Q: How does a binder cover exposed leucine and phenylalanine side chains while also satisfying the acidic and polar groups around them? That is the problem at this site on a tetratricopeptide repeat protein from Acidobacteriota.

The target is: MLTQFLEQNPNDAFARYGLAMEYSNLGQTETALQQFSRLLELHPDYTNGYFMAAQTLAKAERNEEARAMLQKGLESARRTGNRHAQSEMQAMLDELS

The starting minibinder, 86 residues long, is: MSEEERLERYLRILRVVALLVRAYRATGEEEGLETIERVIRQSAGGDEEMVRSLLEIVRRAVAIAEALSPEFVERRRRARARAAAA

Backbone model:
């Protein structure tokens, strides 16, 4: 049903974020990352998308990719003035180091 | 549409709503509520009673989150502050 909604509403960032999160929670890592990638392609400043994609990657023990995603997320947080997200992503980046 | 088919549609929409409400609680972003309503309306196929019932469930779920989750209240406060500053 949510995939059908996105076929009719392909630019809805929140719905795509929700779908990606559901796949991540189900342990379907590649499917989740495909949805995060599409989300961030369509909405480069969707800061939460970078953070949650990084968490999905870290859960899968893909820490280099998680670090790269966090760096992109920090840029997004700066562009949107999201200081809280900046702090959260910096903390996760430090943790992965 | 049979009563059984109507119930099956209702339950499919409710499952998606639960997923999106979890995402809304995690982000606090008000645009999430707009998306949830749009999903409900587009999926209900013009059944206004079904829309009303599902929106009431969303309202109750949000009220419970407000009562039980200080983190959600704070996320929403921060998201609203960012929107107001833009």
């Amino acid at each position: 049903m949510l995939t059908q909604f996105l076929e009719q509403n392909p630019n809805d960032a929140f719905a795509r974020y929700g779908l990606a999160m559901e796949y991540s929670n189900l342990g379907q890592t590649e499917t989740a990352l495909q949805q995060f990638s599409r989300l961030l392609e369509l909405h480069p400043d969707y800061t939460n998308g970078y953070f949650m994609a990084a968490q999905t990657l870290a859960k899968a023990e893909r820490n280099e990719e998680a670090r790269a995603m966090l760096q992109k997320g920090l840029e997004s947080a700066r562009r949107t003035g999201n200081r809280h997200a900046q702090s959260e992503m910096q903390a996760m980046l430090d943790e992965l180091s | 549409m049979s009563e059984e088919e109507r119930l099956e549609r209702y339950l499919r929409i409710l499952r998606v709503v639960a997923l999106l409400v979890r995402a809304y609680r995690a982000t606090g972003e008000e645009e999430g509520l707009e998306t949830i309503e749009r999903v409900i309306r587009q999926s209900a196929g013009g059944d206004e009673e079904m829309v009303r019932s599902l929106l009431e469930i969303v309202r109750r779920a949000v009220a419970i989150a407000e009562a039980l989750s200080p983190e959600f209240v704070e996320r929403r406060r921060r998201a609203r502050a960012r929107a107001a500053a833009a």

A: All structures and binding outcomes here are computed predictions, not experimental measurements. The binder's first two helices cover target L2, F5 and F14, with arginines pairing with target D12 and E22. Its fourth helix reaches target N82 and H84.

Q: With that design as the current lead, what does the binder mutant E29D/R38K/Q42Y do?

A: Predicted binding is about the same, so the lead stays. In the loop, D29 keeps the hydrogen bond to target Y46 and adds contact with target F14. On helix 2, K38 and Y42 still touch target F5 but lose the salt bridge to target D12 and the hydrogen bond to target N9. Those links may be dispensable, or offset by new packing.

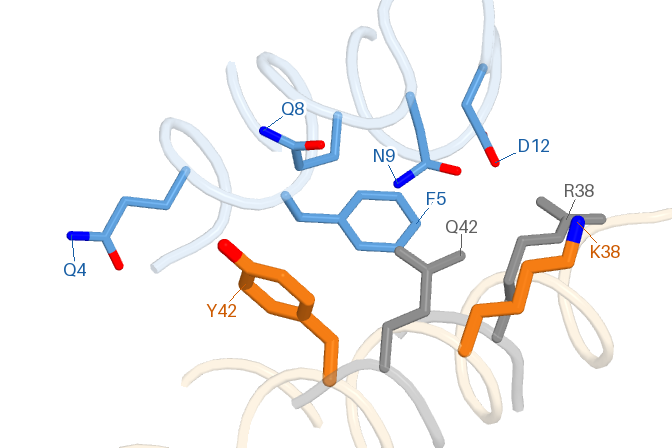
Q42Y and R38K are shown near target F5, N9 and D12, with old side chains gray, new ones orange and target residues blue. Throughout, dashed lines are the polar contacts of just the one model drawn; a bond that most other predictions lack is treated as absent in the text.

Q: What about V16I/L20V/G32S/V39N?

A: It scores far below the lead, with no reliable bound arrangement. In the lead, L20 covers target L2 and F14, and V39 meets target F5. Shortening one and making the other polar plausibly undermines that hydrophobic cover.

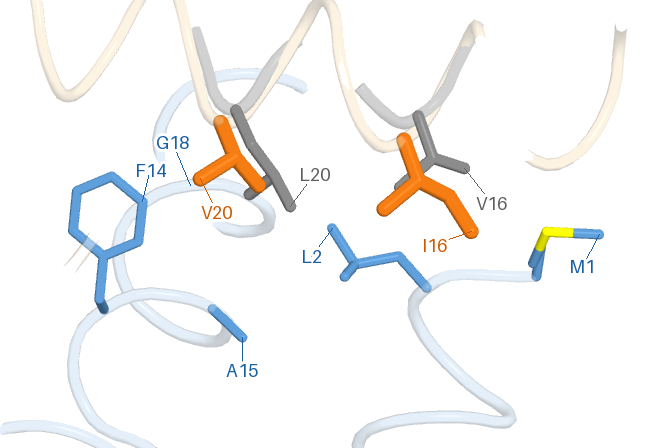
L20V and V16I are overlaid on the lead's pose beside target M1, L2 and F14.

Q: And R22K/G32D/T35Y/V39H?

A: This mutant is expected to be a much weaker binder, and its placement is uncertain. T35 normally nestles among target F5, F14 and A15 while hydrogen bonding to target D12. Tyrosine may be too large for that space.

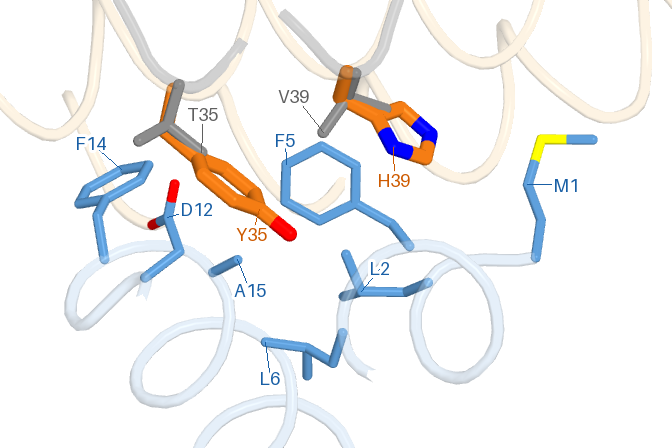
T35Y and V39H are superimposed on the lead's pose near target F5, D12 and F14.

Q: How does L19F/I36R/R82H fare?

A: It is predicted to bind far more weakly, without settling into a clear position. L19 lies against target G18 and E22, where a rigid ring might not fit, and I36R could bring a charge close to target F14.

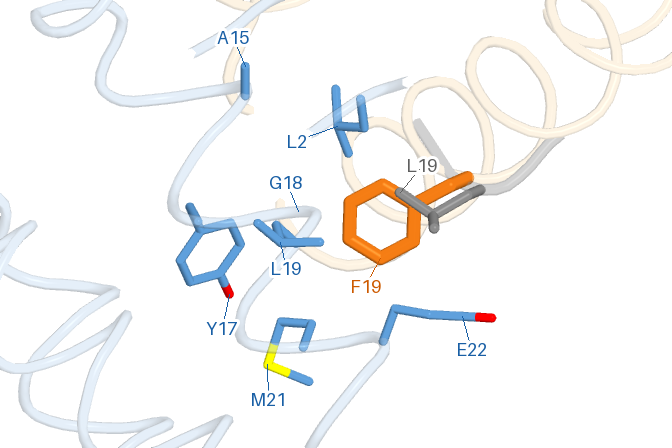
L19F is placed on the lead's pose opposite target G18, M21 and E22.

Q: What happens with V16R/L19R/R25L/T35R?

A: The mutations are predicted to weaken binding greatly, leaving no trustworthy complex. V16, L19 and T35 all rest against the target in the lead. Long, charged arginines are probably hard to bury there, even with target acids nearby.

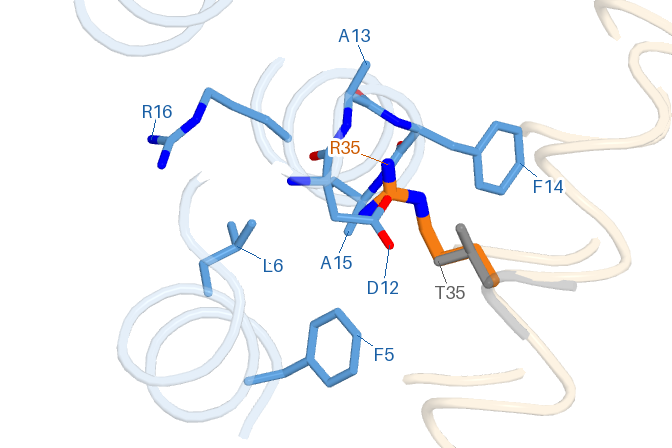
T35R is drawn on the lead's pose among target F5, D12 and F14.

Q: What does R12V/L20K/R78M give?

A: It scores far below the lead and cannot be placed with confidence. Lysine would put a charge where L20 meets target L2 and F14, a likely penalty, though the change also removes the arginine that touches target H84.

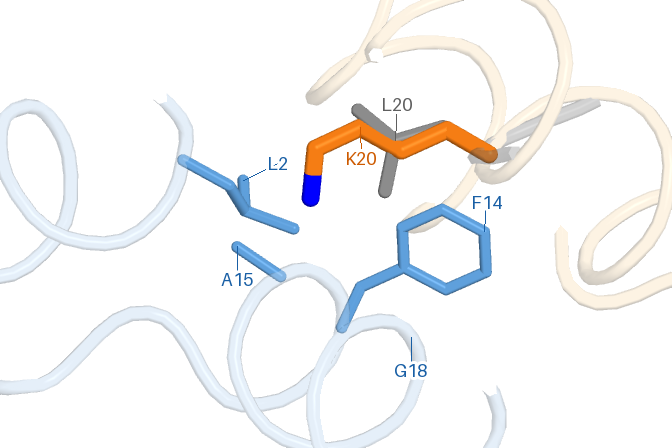
L20K is overlaid on the lead's pose beside target L2 and F14.

Q: And Q42K/R78K/R82E?

A: Binding is predicted to be much weaker. K42 hydrogen bonds to target Q8, giving up glutamine's contacts with target F5 and N9. On helix 4, K78 and E82 only graze target H84 and N82, which the arginines engage. Two separate parts of the interface appear to loosen together.

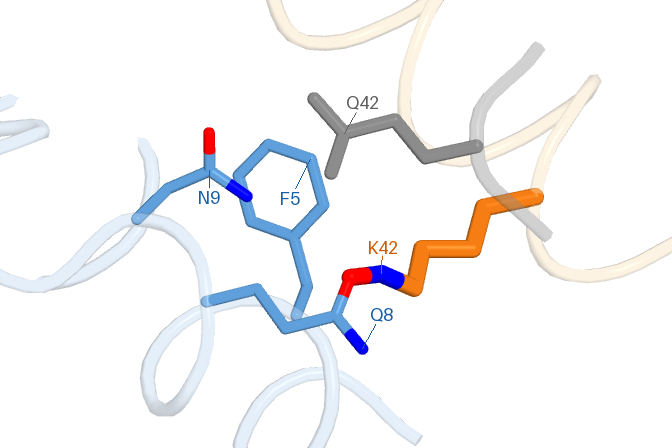
Q42K is shown with target F5, Q8 and N9.

Q: What about V16I/A23P/Q42R/S43E?

A: It is expected to be a far weaker binder, with no dependable pose. A23 sits within helix 1 against target F14 and Y17. Proline lacks the backbone hydrogen that a helix needs, so it may distort this stretch.

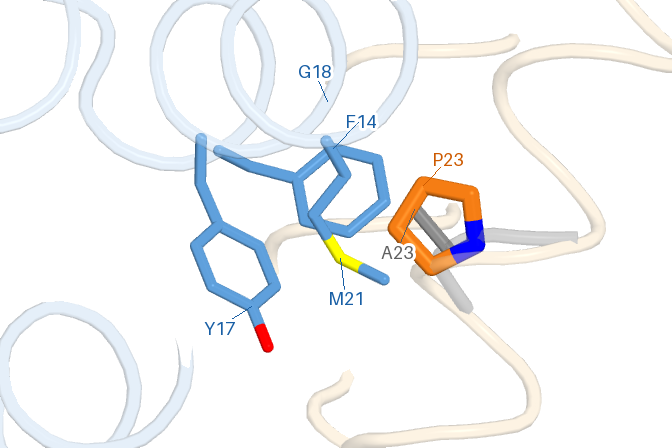
A23P is shown near target F14 and Y17.

Q: How does R12D/I13V/E30P/Q42E compare?

A: It is predicted to bind more tightly and becomes the current lead. The contacts do not explain the gain: E42 keeps glutamine's interactions with target F5 and N9, D12 and V13 lose touch with target M1, and P30 makes no steady contact. Proline may suit the start of helix 2, where that backbone hydrogen is not needed, but no mutant isolates it.

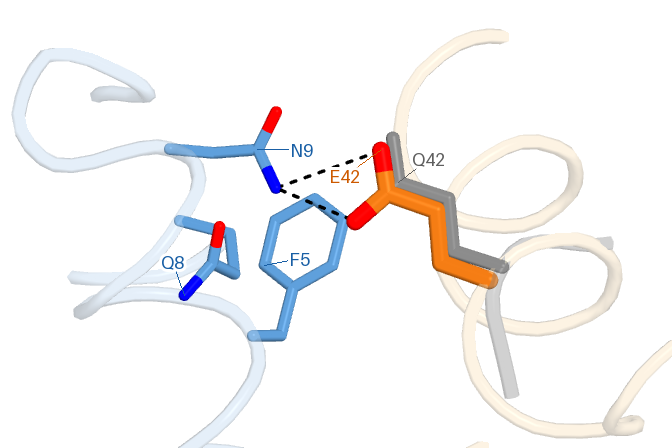
Q42E is shown beside target F5, Q8 and N9.

Q: On that new lead, what does G32Y/R78N/R82S do?

A: It is predicted to weaken binding sharply, and the pose becomes uncertain. The shorter N78 and S82 may fail to reach target H84 and N82. Tyrosine might also crowd target F14, which G32 just brushes.

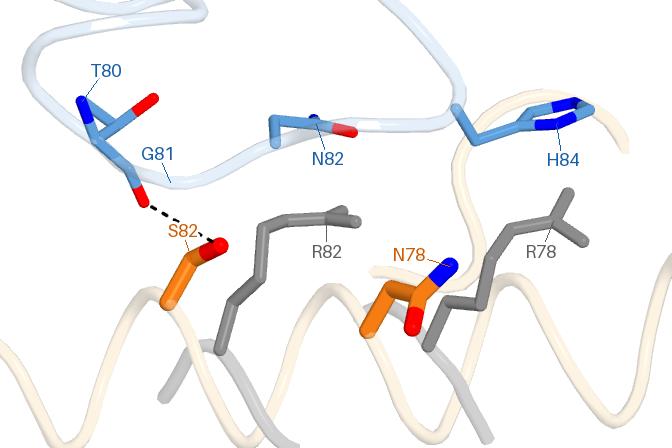
R82S and R78N are shown with target N82 and H84.

Q: And E29L/E31M/E42V/R82I?

A: This one scores below the lead. L29, V42 and I82 touch the target, but their predecessors' hydrogen bonds to target N48, N9 and N82 are gone, and M31 finds no steady partner. Hydrophobic contact seems a poor substitute along this polar rim.

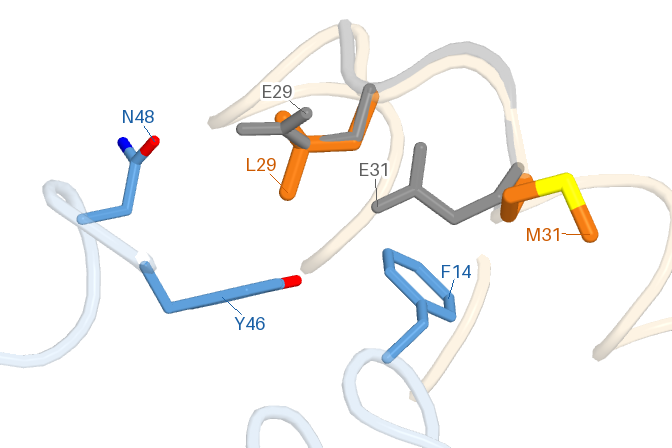
E29L and E31M are shown near target F14, Y46 and N48.

Q: What comes of V16T/A26H/R80E?

A: It is expected to be a stronger binder and takes over as the current lead. On helix 1, H26 reaches target M21, which alanine does not, while T16 keeps contact with target L2 but leaves target M1. E80 has no steady contact, and binder E29 regains a hydrogen bond to target Y46. The added packing by H26 is a plausible contributor, though the three mutations arrive together.

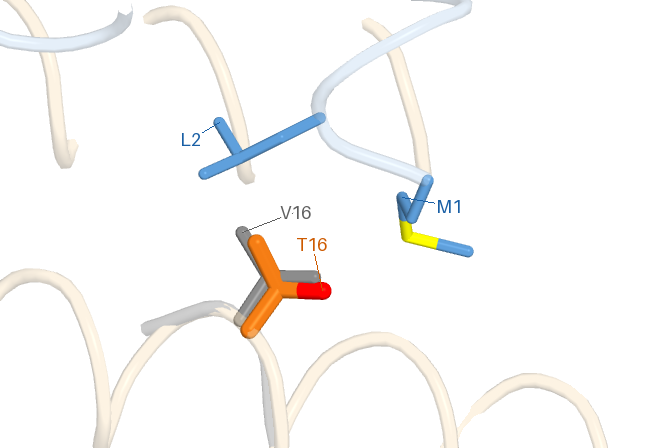
V16T is shown beside target M1 and L2.

Q: From there, what about V13W/T16E/L20W?

A: It scores far below the new lead, with no clear binding mode. Tryptophan may overfill the space L20 occupies against target L2 and F14, and E16 would put a charge beside that same target leucine.

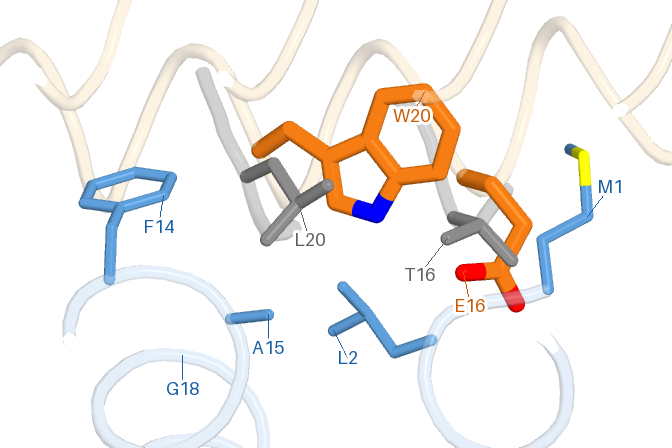
L20W and T16E are shown with target M1, L2 and F14.

Q: How does Y24R/E29L/R82K do?

A: It is predicted to bind much more weakly. R24 still touches target F14, though presumably less favorably than an aromatic ring. L29 loses target Y46, K82 loses target N82, and the unchanged R78 lets go of target H84. A new backbone hydrogen bond between H26 and target N48 apparently cannot compensate.

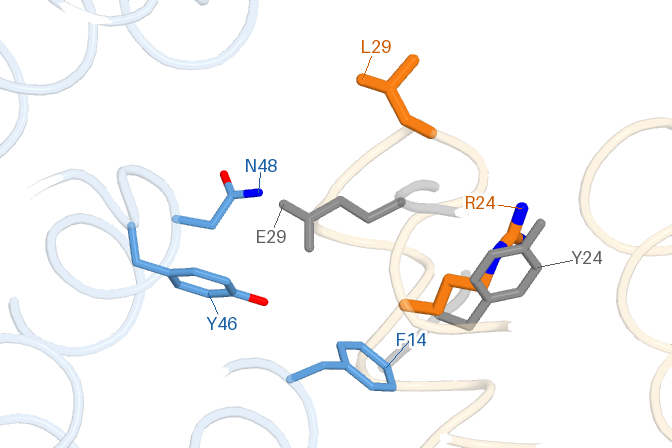
E29L and Y24R are shown near target F14, Y46 and N48.

Q: And T16I/G32S/R82E?

A: A much weaker binder is expected. I16 adds contact with target M1 and S32 presses closer to target F14, but E82 hardly reaches target N82 and binder T35 loses target A15. The charge reversal may be costly, or serine may nudge helix 2 out of place.

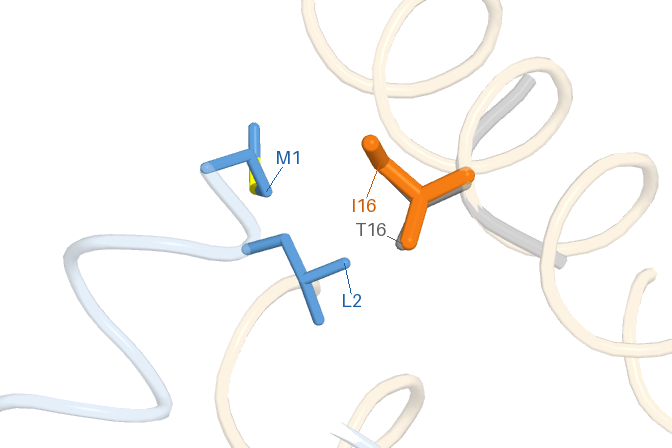
T16I is shown beside target M1 and L2.

Q: What does E29Y/G32A/S43D/R78K do?

A: It is predicted to weaken binding. Y29 trades its hydrogen bond to target Y46 for bonds to target N48, A32 meets target F14, and D43 skims target M1. K78, however, loses arginine's packing and hydrogen bond with target H84, which may outweigh those additions.

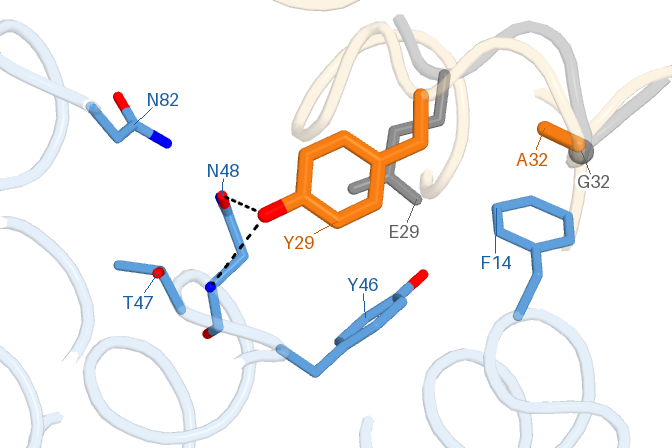
E29Y and G32A are shown with target F14, Y46 and N48.

Q: What about L20M/H26N/E42Q/R82D?

A: It scores far below the lead. M20 keeps leucine's partners, but N26 loses target M21, Q42 lacks the hydrogen bond to target N9, and D82 leaves target N82. Glutamine makes that bond in the starting design, so its loss here probably depends on the other mutations.

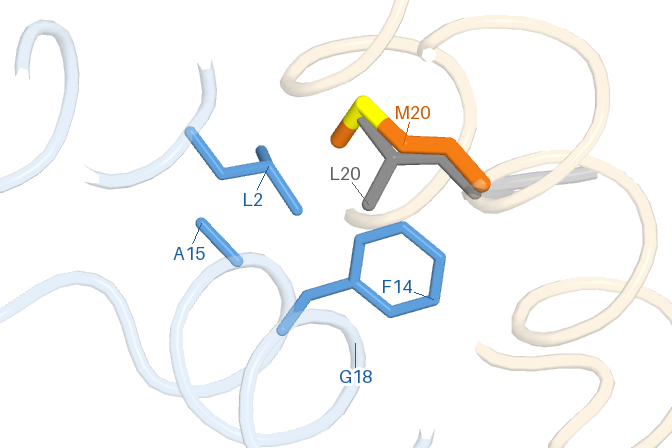
L20M is shown near target L2 and F14.

Q: And V13E/L20F/I36F?

A: It is predicted to bind far more weakly, with no reliable pose. L20 and I36 both touch target F14 in the lead, and two added rings may crowd it despite being hydrophobic.

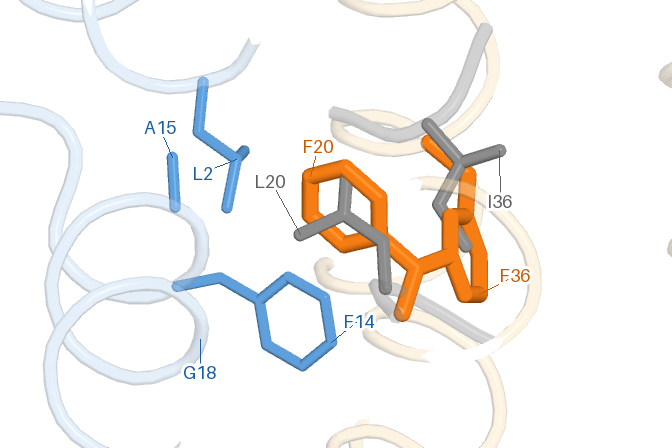
L20F and I36F are shown with target L2, F14 and A15.

Q: Which design comes out best overall?

A: The current lead, which carries R12D/I13V/E30P/Q42E and V16T/A26H/R80E. It is predicted to bind more tightly than the start, through a confidently modelled interface.

Its sequence is: MSEEERLERYLDVLRTVALLVRAYRHTGEPEGLETIERVIRESAGGDEEMVRSLLEIVRRAVAIAEALSPEFVERRRRAEARAAAA

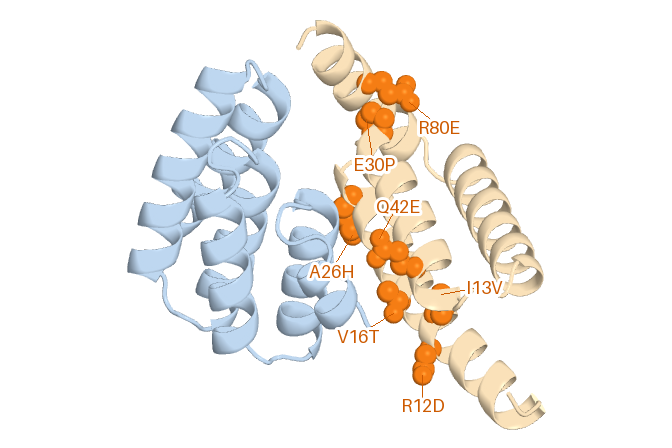
The final complex is shown with the target pale blue, the binder pale orange and the side chains that differ from the start as orange spheres.

Q: So what does this target want from a binder?

A: The predictions favor a closely fitted hydrophobic center: binder L19, L20, A23, Y24, I36 and V39 over target L2, F5, F14, Y17 and G18, with the small T35 also hydrogen bonding to target D12. Around it they favor polar side chains with enough reach: E29 for target Y46, E42 for target N9, H26 against target M21, and R78 and R82 for target H84 and N82. R38 pairs with target D12, although one mutant loses that bridge at no evident net cost.

They disfavor charges or added bulky rings in the center, proline within helix 1, and hydrophobic replacements for the rim's hydrogen bonds. Every mutant that replaces L20, R78 or R82 scores below its lead. Each also carries other mutations, so these preferences are inferred from patterns across mutants.